# Changing a minibinder against a response regulator receiver

The target is a response regulator receiver from Gordonia bronchialis, a member of the protein family that relays signals in bacterial two-component systems.

Target sequence: MSTQPVRVMVVDDHPMWRDGVARDLADEGFDVVATADGVRAATSRAAAVRPDVVLMDMQMPDGTGATATAELLKVCPEAHVLVLSASDERDDVLDAIKAGATGYLVKSAQRSELVAAVHATADGQAVFTPGLAGLVLGEYRRIARSPGPETPVLTERETQVLREVAKGLSSRQIANRLAISPRTVENHVGATLRKLQLANRVELTRYAIEHGLDTD

Starting binder, 67 residues: PSDEEIRRLGREFEGRMTPEQAARLRARGYDQPFITYFALWASAREEGVELDVEDPIRMWREFERSQ

Co-folded model of the target and the binder:
């Protein structure tokens, strides 16, 4: 039986979260050999310390954890990357897999779940938040079984207008921001409602907020 | 991997991929993205999601092409 602790590197741009996870893992007997707050630091430090497991955040200001994972594995191919992310969206999970991740946990995981996942990842076992695989692949199957487009194609202008609707702006306010007429804004709203099969602007606003379009 | 190879693997896996199974796939030359993707599919089946192997093949091919 191996008596050496699993060597872990934690990559996250949120210092309280990163340092808290590192402390929790150290308390549980892991050897936290490095931390990093971005893509470049993660890659260079992994090359230097050669961890067994890298906990990788997907959302960072200087890039994505997918990019960091791909670059890190070029210089430290023996490492297993476990993504730890706030997102449970299909495309984010698949992007992590494309990048070479061994597993994916949503950040809501309990401390004991994280500890077990790090151990399993060190052994090369793929690990996912319970239910995530079914969510991601069930969503894919639903889309594939409905042969129409998964998402209607919005024009560039329709997308711009939808983002402003998500922020709660009126047609006049949107028109001013985009330098077009309020009637043109209303035409785009109407087209978007038809494409998304929504009945009114309240539903469009809810749709846009639920899809995160109000955050930029 | 070929579609037929993926079908064969789908018939062999009944539950969550073990570390030994993953190691065997690595030794046979499968890359990590494929191994992790296949493990995701196996986990979904263990969770009770009814997935026909043709759906994961289609998804994998779309996944490869999206690069």
């Amino acid at each position: 039986m191996s008596t050496q602790p699993v060597r872990v590197m934690v990559v996250d741009d949120h210092p309280m979260w990163r340092d808290g996870v590192a402390r929790d893992l150290a308390d549980e007997g892991f050897d936290v050999v490095a931390t990093a707050d971005g893509v470049r630091a993660a890659t260079s430090r992994a090359a230097a310390v050669r961890p067994d497991v890298v906990l990788m955040d997907m959302q960072m200001p200087d890039g994505t954890g997918a990019t960091a994972t791909a670059e890190l594995l070029k210089v430290c191919p023996e490492a297993h990357v476990l993504v730890l992310s706030a997102s449970d969206e299909r495309d984010d999970v698949l992007d992590a897999i494309k990048a070479g991740a061994t597993g994916y946990l949503v950040k809501s995981a309990q401390r004991s779940e994280l500890v077990a996942a790090v151990h399993a990842t060190a052994d090369g076992q793929a690990v996912f938040t319970p239910g995530l695989a079914g969510l991601v692949l069930g969503e894919y199957r639903r889309i594939a079984r409905s042969p129409g487009p998964e998402t209607p194609v919005l024009t560039e202008r329709e997308t711009q207008v939808l983002r402003e609707v998500a922020k709660g702006l009126s047609s006049r306010q949107i028109a001013n921001r985009l330098a077009i007429s309020p009637r043109t804004v209303e035409n785009h709203v109407g087209a978007t409602l038809r494409k998304l099969q929504l009945a009114n602007r309240v539903e469009l606003t809810r749709y846009a907020i639920e899809h995160g379009l109000d955050t930029d | 991997p070929s579609d037929e190879e993926i079908r064969r693997l789908g018939r062999e896996f009944e539950g969550r991929m073990t570390p030994e199974q993953a190691a065997r796939l690595r030794a046979r030359g499968y890359d990590q993205p494929f191994i992790t993707y296949f493990a995701l599919w196996a986990s979904a089946r263990e969770e009770g999601v009814e997935l026909d192997v043709e759906d994961p093949i289609r998804m994998w091919r779309e996944f490869e092409r999206s690069q």

The site is largely helical. One target helix presents L94, I97 and K98, followed by a loop from G100 to T102. Another loop carries F128 and G131 into a helix bearing A133, G134, L137, Y140 and R141. The starting binder meets this surface mainly with its third and fourth helices and the loop between them.

The structures and the effects of each change are computed predictions, not measurements. Every variant is made from, and compared with, the current lead, initially the starting binder. Residues named here with numbers above 67 belong to the target, the rest to the binder.

## R16→K, A39→F and F63→Y

Combining R16→K, A39→F and F63→Y gives a much poorer predicted binder. In the current lead, F63 on helix 4 rests against target L94, I97 and K98, while R16 and A39 only graze the surface. A hydroxyl at 63 or a ring at 39 might be hard to accommodate, but the variant has no reliable pose in which to check.

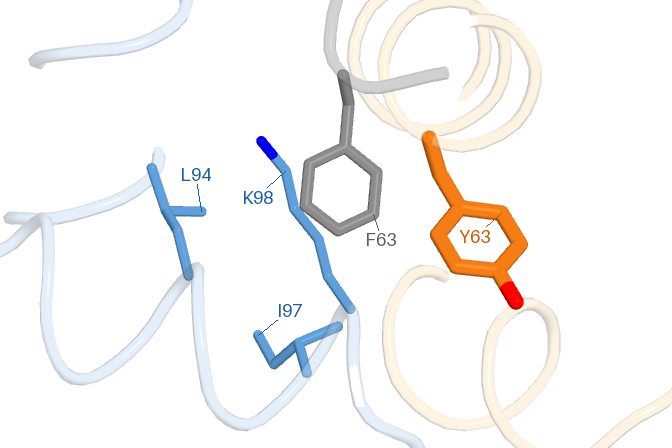
F63→Y beside target L94, I97 and K98, with the old side chain gray, the new one orange and target residues blue. These views use one predicted model apiece and draw its polar contacts as dashes; the text counts only contacts that most of the models share.

## R26→V, Q32→N and S43→Y

With R26→V, Q32→N and S43→Y, predicted binding falls steeply. Q32 on helix 3 had lain against target G100, with S43 close to F128 and A133, and R26 skimming H80 and G124. Shorter reach at 32 or crowding at 43 could matter, though the new complex is too uncertain to say.

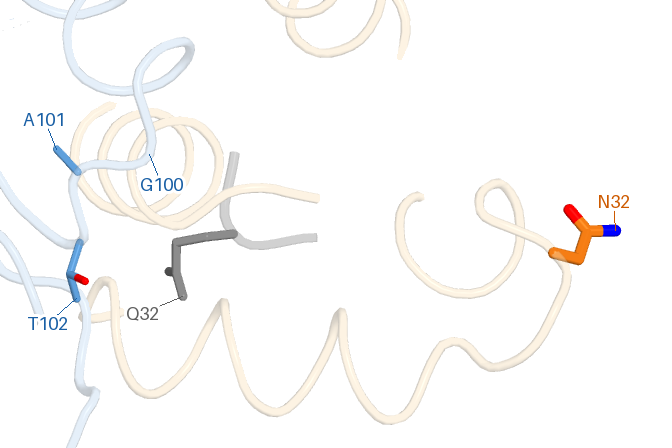
Q32→N near target G100, A101 and T102, with the variant laid onto the earlier pose.

## P19→Q and E47→V

The pair P19→Q and E47→V greatly reduces predicted binding. On helix 2, residue 19 keeps target D123 but loses Q125. On helix 3, E47 had hydrogen-bonded to the target backbone at G131 and G134, which a valine side chain cannot do. That loss may loosen the surrounding interface, since the V49 contact with G134 and the D55 salt bridge to R141 also go.

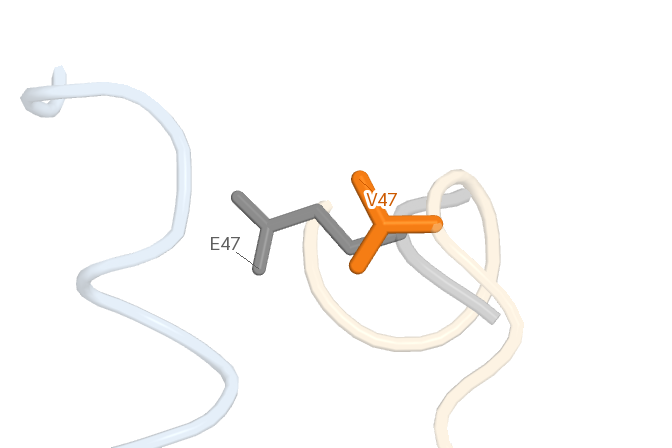
E47→V, with the old binder laid onto the new pose and no target residue near enough to draw.

## Q32→H, A39→Q and F63→Y

The variant carrying Q32→H, A39→Q and F63→Y is a far poorer predicted binder. It cannot be placed reliably on the target. Tyrosine again brings a polar group toward target L94 and I97, a plausible cost, but the accompanying changes beside G100 and F128 could equally be responsible.

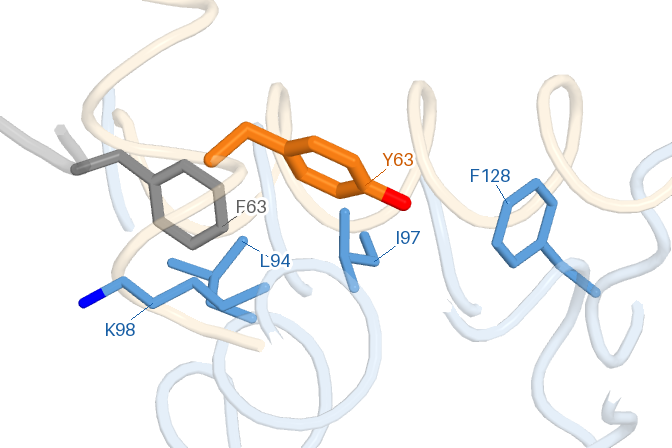
F63→Y among target L94, I97, K98 and F128, with the variant overlaid on the earlier pose.

## Q32→T, P33→T and F63→Q

Making Q32→T, P33→T and F63→Q together sharply reduces predicted binding. All three original residues touch the target stretch from L94 to G100, and no convincing pose emerges without them. Losing both the rigid proline and the aromatic ring probably removes much of the fit there.

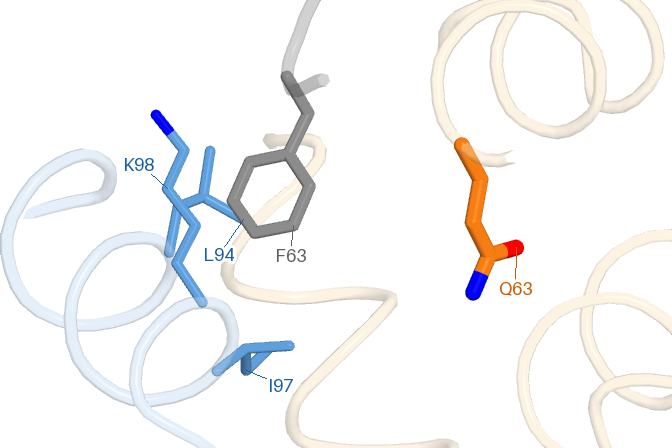
F63→Q beside target L94, I97 and K98, with the variant overlaid on the earlier pose.

## R16→K and E50→Y

After R16→K and E50→Y, predicted binding is essentially unchanged. Residue 16 gives up a marginal contact with target Q125. Loop residue 50 keeps its bond to R141, made through the binder backbone, and the tyrosine reaches target E186, N187, V189 and G190. These extra contacts bring no net gain, and the starting binder remains the current lead.

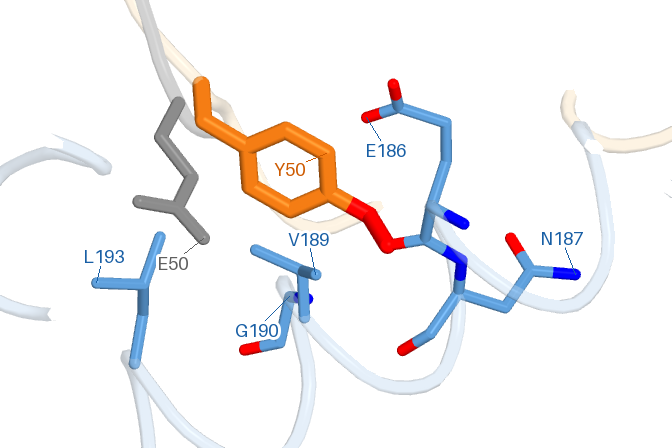
E50→Y near target E186, N187, V189 and G190, with the old binder laid onto the new pose.

## D31→S, Y37→F and W41→Y

D31→S, Y37→F and W41→Y yield a better predicted binder. Residue 31 has no steady target contact in either form. On helix 3, Y37 had brushed target I97, and phenylalanine now lightly meets L94 and Y140 too, while the smaller ring at 41 eases away from L137. Removing the hydroxyl at 37 may suit this hydrophobic patch, but such light contacts do not settle the cause. All three changes carry forward.

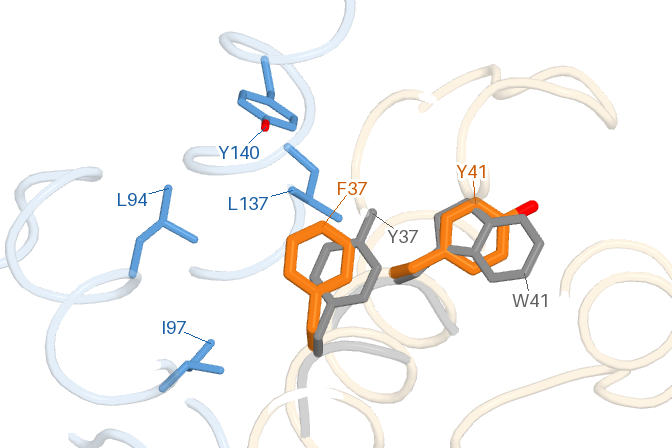
Y37→F and W41→Y with target L94, I97, L137 and Y140.

## Y41→F, A44→Q and S66→T

Predicted binding drops markedly with Y41→F, A44→Q and S66→T. Residue 41 still grazes target L137, and residue 66 still bonds to K98. A44 had fitted against both A133 and L137, whereas glutamine keeps only L137. The longer side chain may push helix 3 outward, which would explain why E47 and V49 lose contacts with G134, and E50 its bond to R141.

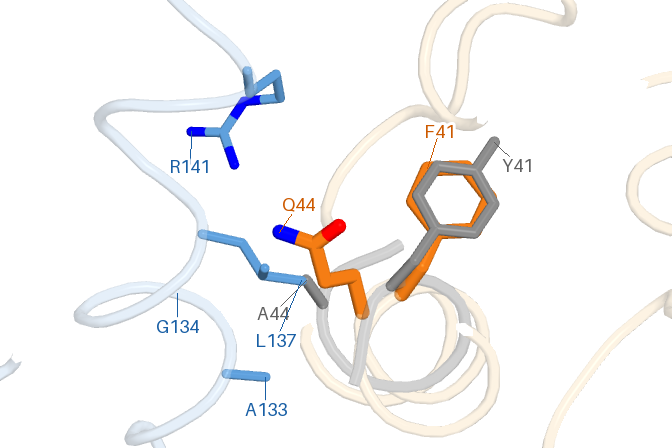
A44→Q and Y41→F with target A133, G134, L137 and R141.

## T36→I and D55→N

T36→I with D55→N makes a much poorer predicted binder. T36 on helix 3 does two jobs, nestling against target I97, T102 and F128 while hydrogen-bonding to the A101 backbone. Isoleucine keeps the packing and adds A126, but has no hydroxyl for the bond. That seems the likelier cost, since residue 55 is marginal before and after, although contacts from V49 and E50 also disappear.

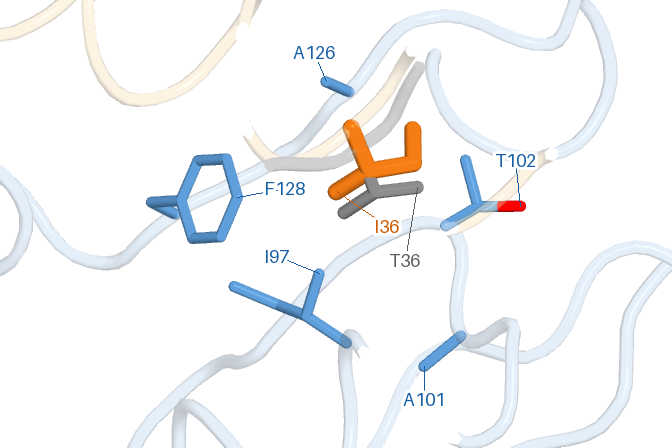
T36→I among target I97, A101, T102, A126 and F128.

## E50→D and E62→D

Shortening two acids, E50→D and E62→D, leaves predicted binding about where it was. D50 adds packing and a salt bridge with target R141, and D62 adds a hydrogen bond to Y140. Such polar pairings compete with water, which may be why they yield so little. Neither change is kept from this variant.

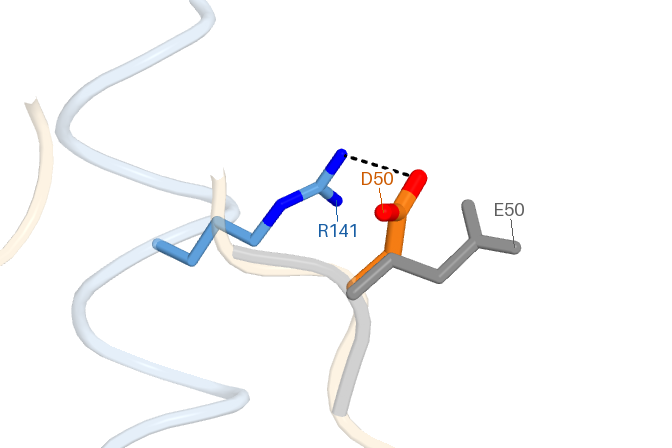
E50→D beside target R141.

## M17→S and T36→S

With M17→S and T36→S, the design is a poorer predicted binder. Loop residue 17 stays in glancing contact with target Q125. S36 preserves the A101 bond and the I97 contact but no longer packs against T102 or F128. The missing methyl group could contribute, though its effect cannot be separated from losing the methionine.

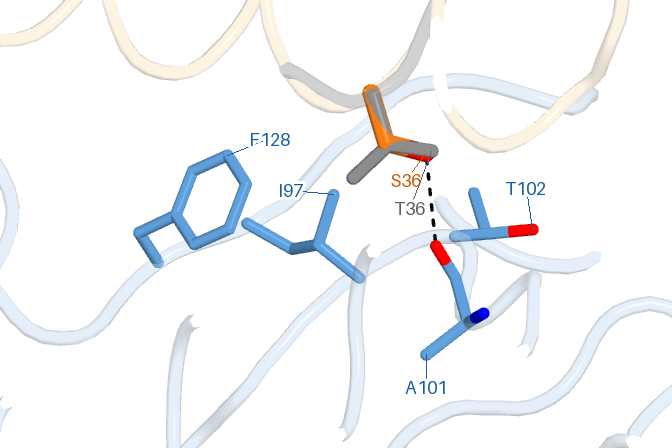
T36→S with target I97, A101, T102 and F128.

## F37→K and L51→P

F37→K and L51→P reduce predicted binding severely. Lysine puts a charge where the ring had faced target L94, I97 and Y140, and it bonds to the I97 backbone. Proline loosens the loop's contact with R141. The binder shifts, T36 loses both I97 and its A101 bond, and R58 ends up near the like charge of R141. Either change might set off this rearrangement.

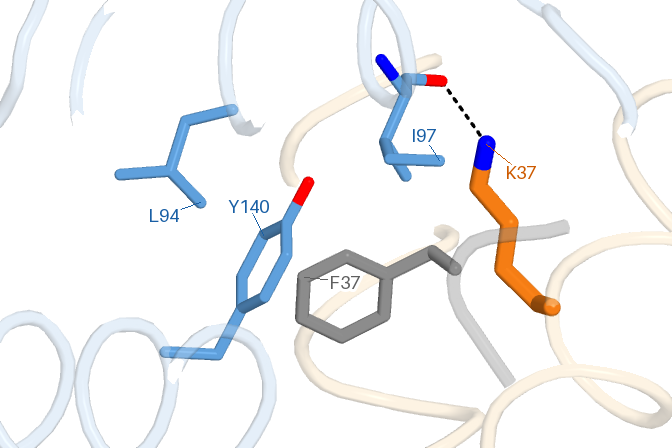
F37→K with target L94, I97 and Y140.

## S43→Q, P56→F and E62→D

Predicted binding improves with S43→Q, P56→F and E62→D. Where serine scarcely reached target F128 and A133, glutamine lies against both, and nearby E47 gains a bond to the A133 backbone. D62 bonds to Y140, as it did earlier without net benefit. Residue 56 makes no steady target contact, though replacing proline could affect helix 4. The added reach at 43 is a plausible but unisolated cause, and all three changes enter the current lead.

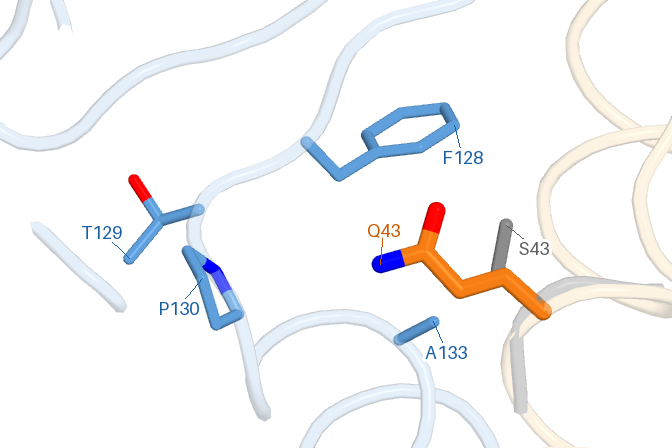
S43→Q with target F128, T129, P130 and A133.

## E14→S, R24→Q and R28→E

E14→S, R24→Q and R28→E make no appreciable difference to predicted binding. These positions, in a loop and helix 2, have no lasting target contact before or after, which probably explains their tolerance of altered charge. The current lead stays.

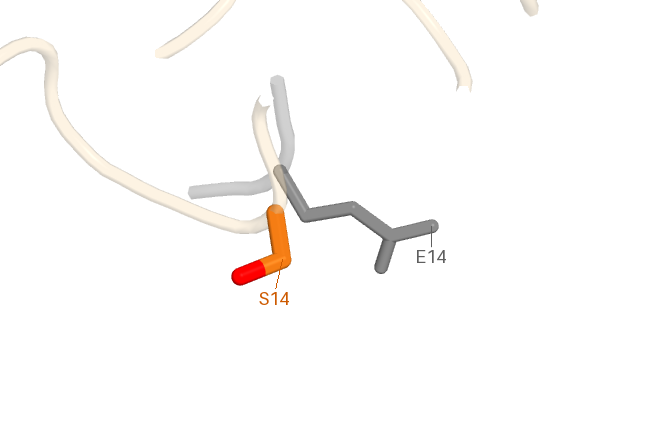
E14→S, with no target residue close enough to draw.

## R26→M, Q43→Y and E47→A

A far poorer predicted binder results from R26→M, Q43→Y and E47→A. Methionine drops the bond R26 had made to the target G124 backbone, and tyrosine keeps F128 but loses A133. Alanine forfeits the E47 bonds to G131, A133 and G134. This echoes the earlier variant lacking that glutamate, although all three changes remove something.

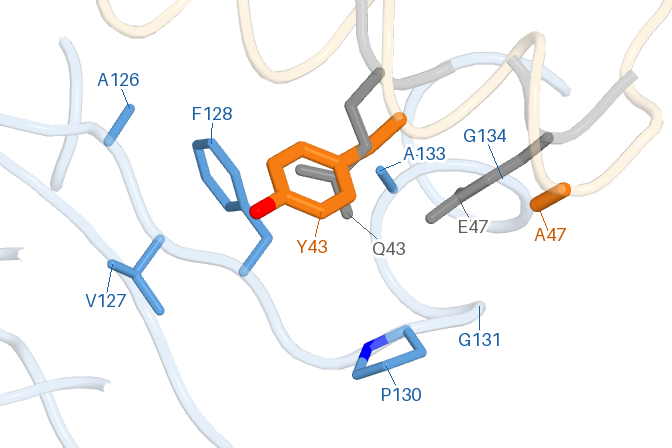
Q43→Y and E47→A near target F128, G131, A133 and G134.

## M17→P and D62→R

M17→P together with D62→R improves predicted binding. On helix 4, arginine trades the aspartate's contacts with target Y140 for packing against I143 and A144, presumably through its long aliphatic stem. P17 merely brushes Q125, as methionine did, but might stiffen its loop. Either could supply the gain, and both carry forward.

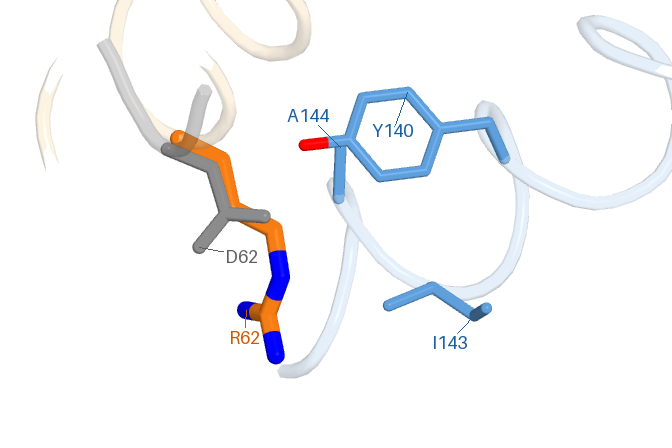
D62→R with target Y140, I143 and A144.

## A44→V and E47→V

Introducing A44→V and E47→V strongly reduces predicted binding. V44 retains target A133 and L137, whereas V47 loses all the glutamate's contacts, and V49 again parts from G134. Crowding at 44 remains possible, but the recurring pattern points to the hydrogen bonds of E47.

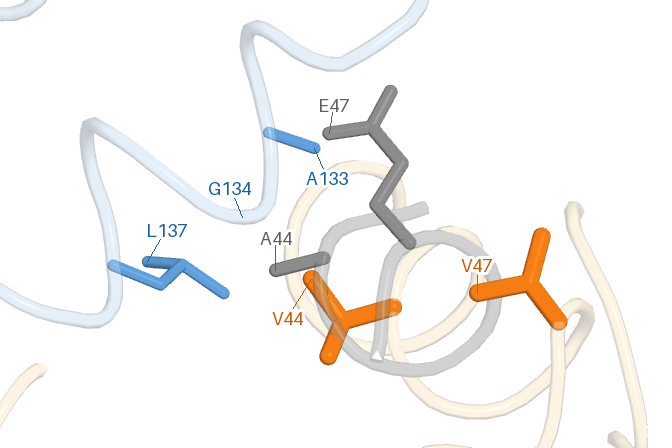
E47→V and A44→V near target A133, G134 and L137, with the old binder laid onto the new pose.

## T36→S, R58→P and R62→F

With T36→S, R58→P and R62→F, predicted binding holds roughly level. S36 again sheds packing, but keeps its bond to target A101 and adds one to the T102 backbone. P58 removes a positive charge near R145, and F62 covers Y140 as well as I143 and A144. Gains and losses may cancel, and the changes are not adopted.

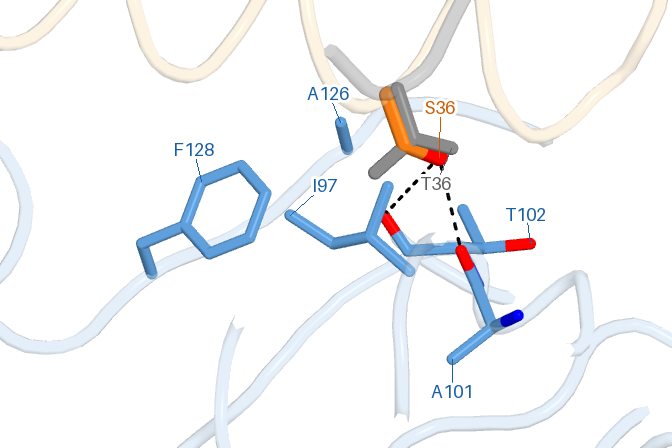
T36→S with target I97, A101, T102, A126 and F128.

## The final design

The best design overall is the variant that introduced M17→P and D62→R, a far better predicted binder than the start. Relative to that starting sequence, it carries M17→P, D31→S, Y37→F, W41→Y, S43→Q, P56→F and E62→R.

Final sequence: PSDEEIRRLGREFEGRPTPEQAARLRARGYSQPFITFFALYAQAREEGVELDVEDFIRMWRRFERSQ

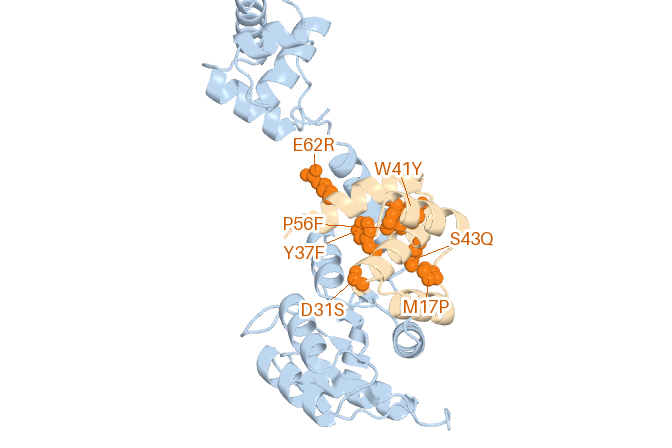
The whole final complex, with the target pale blue, the binder pale orange and side chains that differ from the start as orange spheres.

## What this target wants from a binder

Because the changes came in groups, preferences at single positions are inferences. The predictions favor a third helix that combines hydrophobic packing with hydrogen bonds to the target backbone. That means glutamate at 47 for G131, A133 and G134, and a small hydroxyl side chain at 36 for A101, where threonine packs more fully than serine. Between them, F37, L40, Q43 and a small A44 cover target L94, F128, A133, L137 and Y140.

On helix 4, the favored designs keep M59 against target L137 and Y140, and F63 against L94, I97 and K98. Arginine or phenylalanine at 62 can reach I143 and A144. Loop position 50 bonds through its backbone and tolerates different side chains.

The predictions argue against nonpolar replacements at 36 or 47, lysine at 37 paired with proline at 51, tyrosine at 43, larger residues at 44, and disturbing Q32, P33 or F63. Extra peripheral contacts do not reliably improve predicted binding, so preserving the central packing and backbone bonds comes first.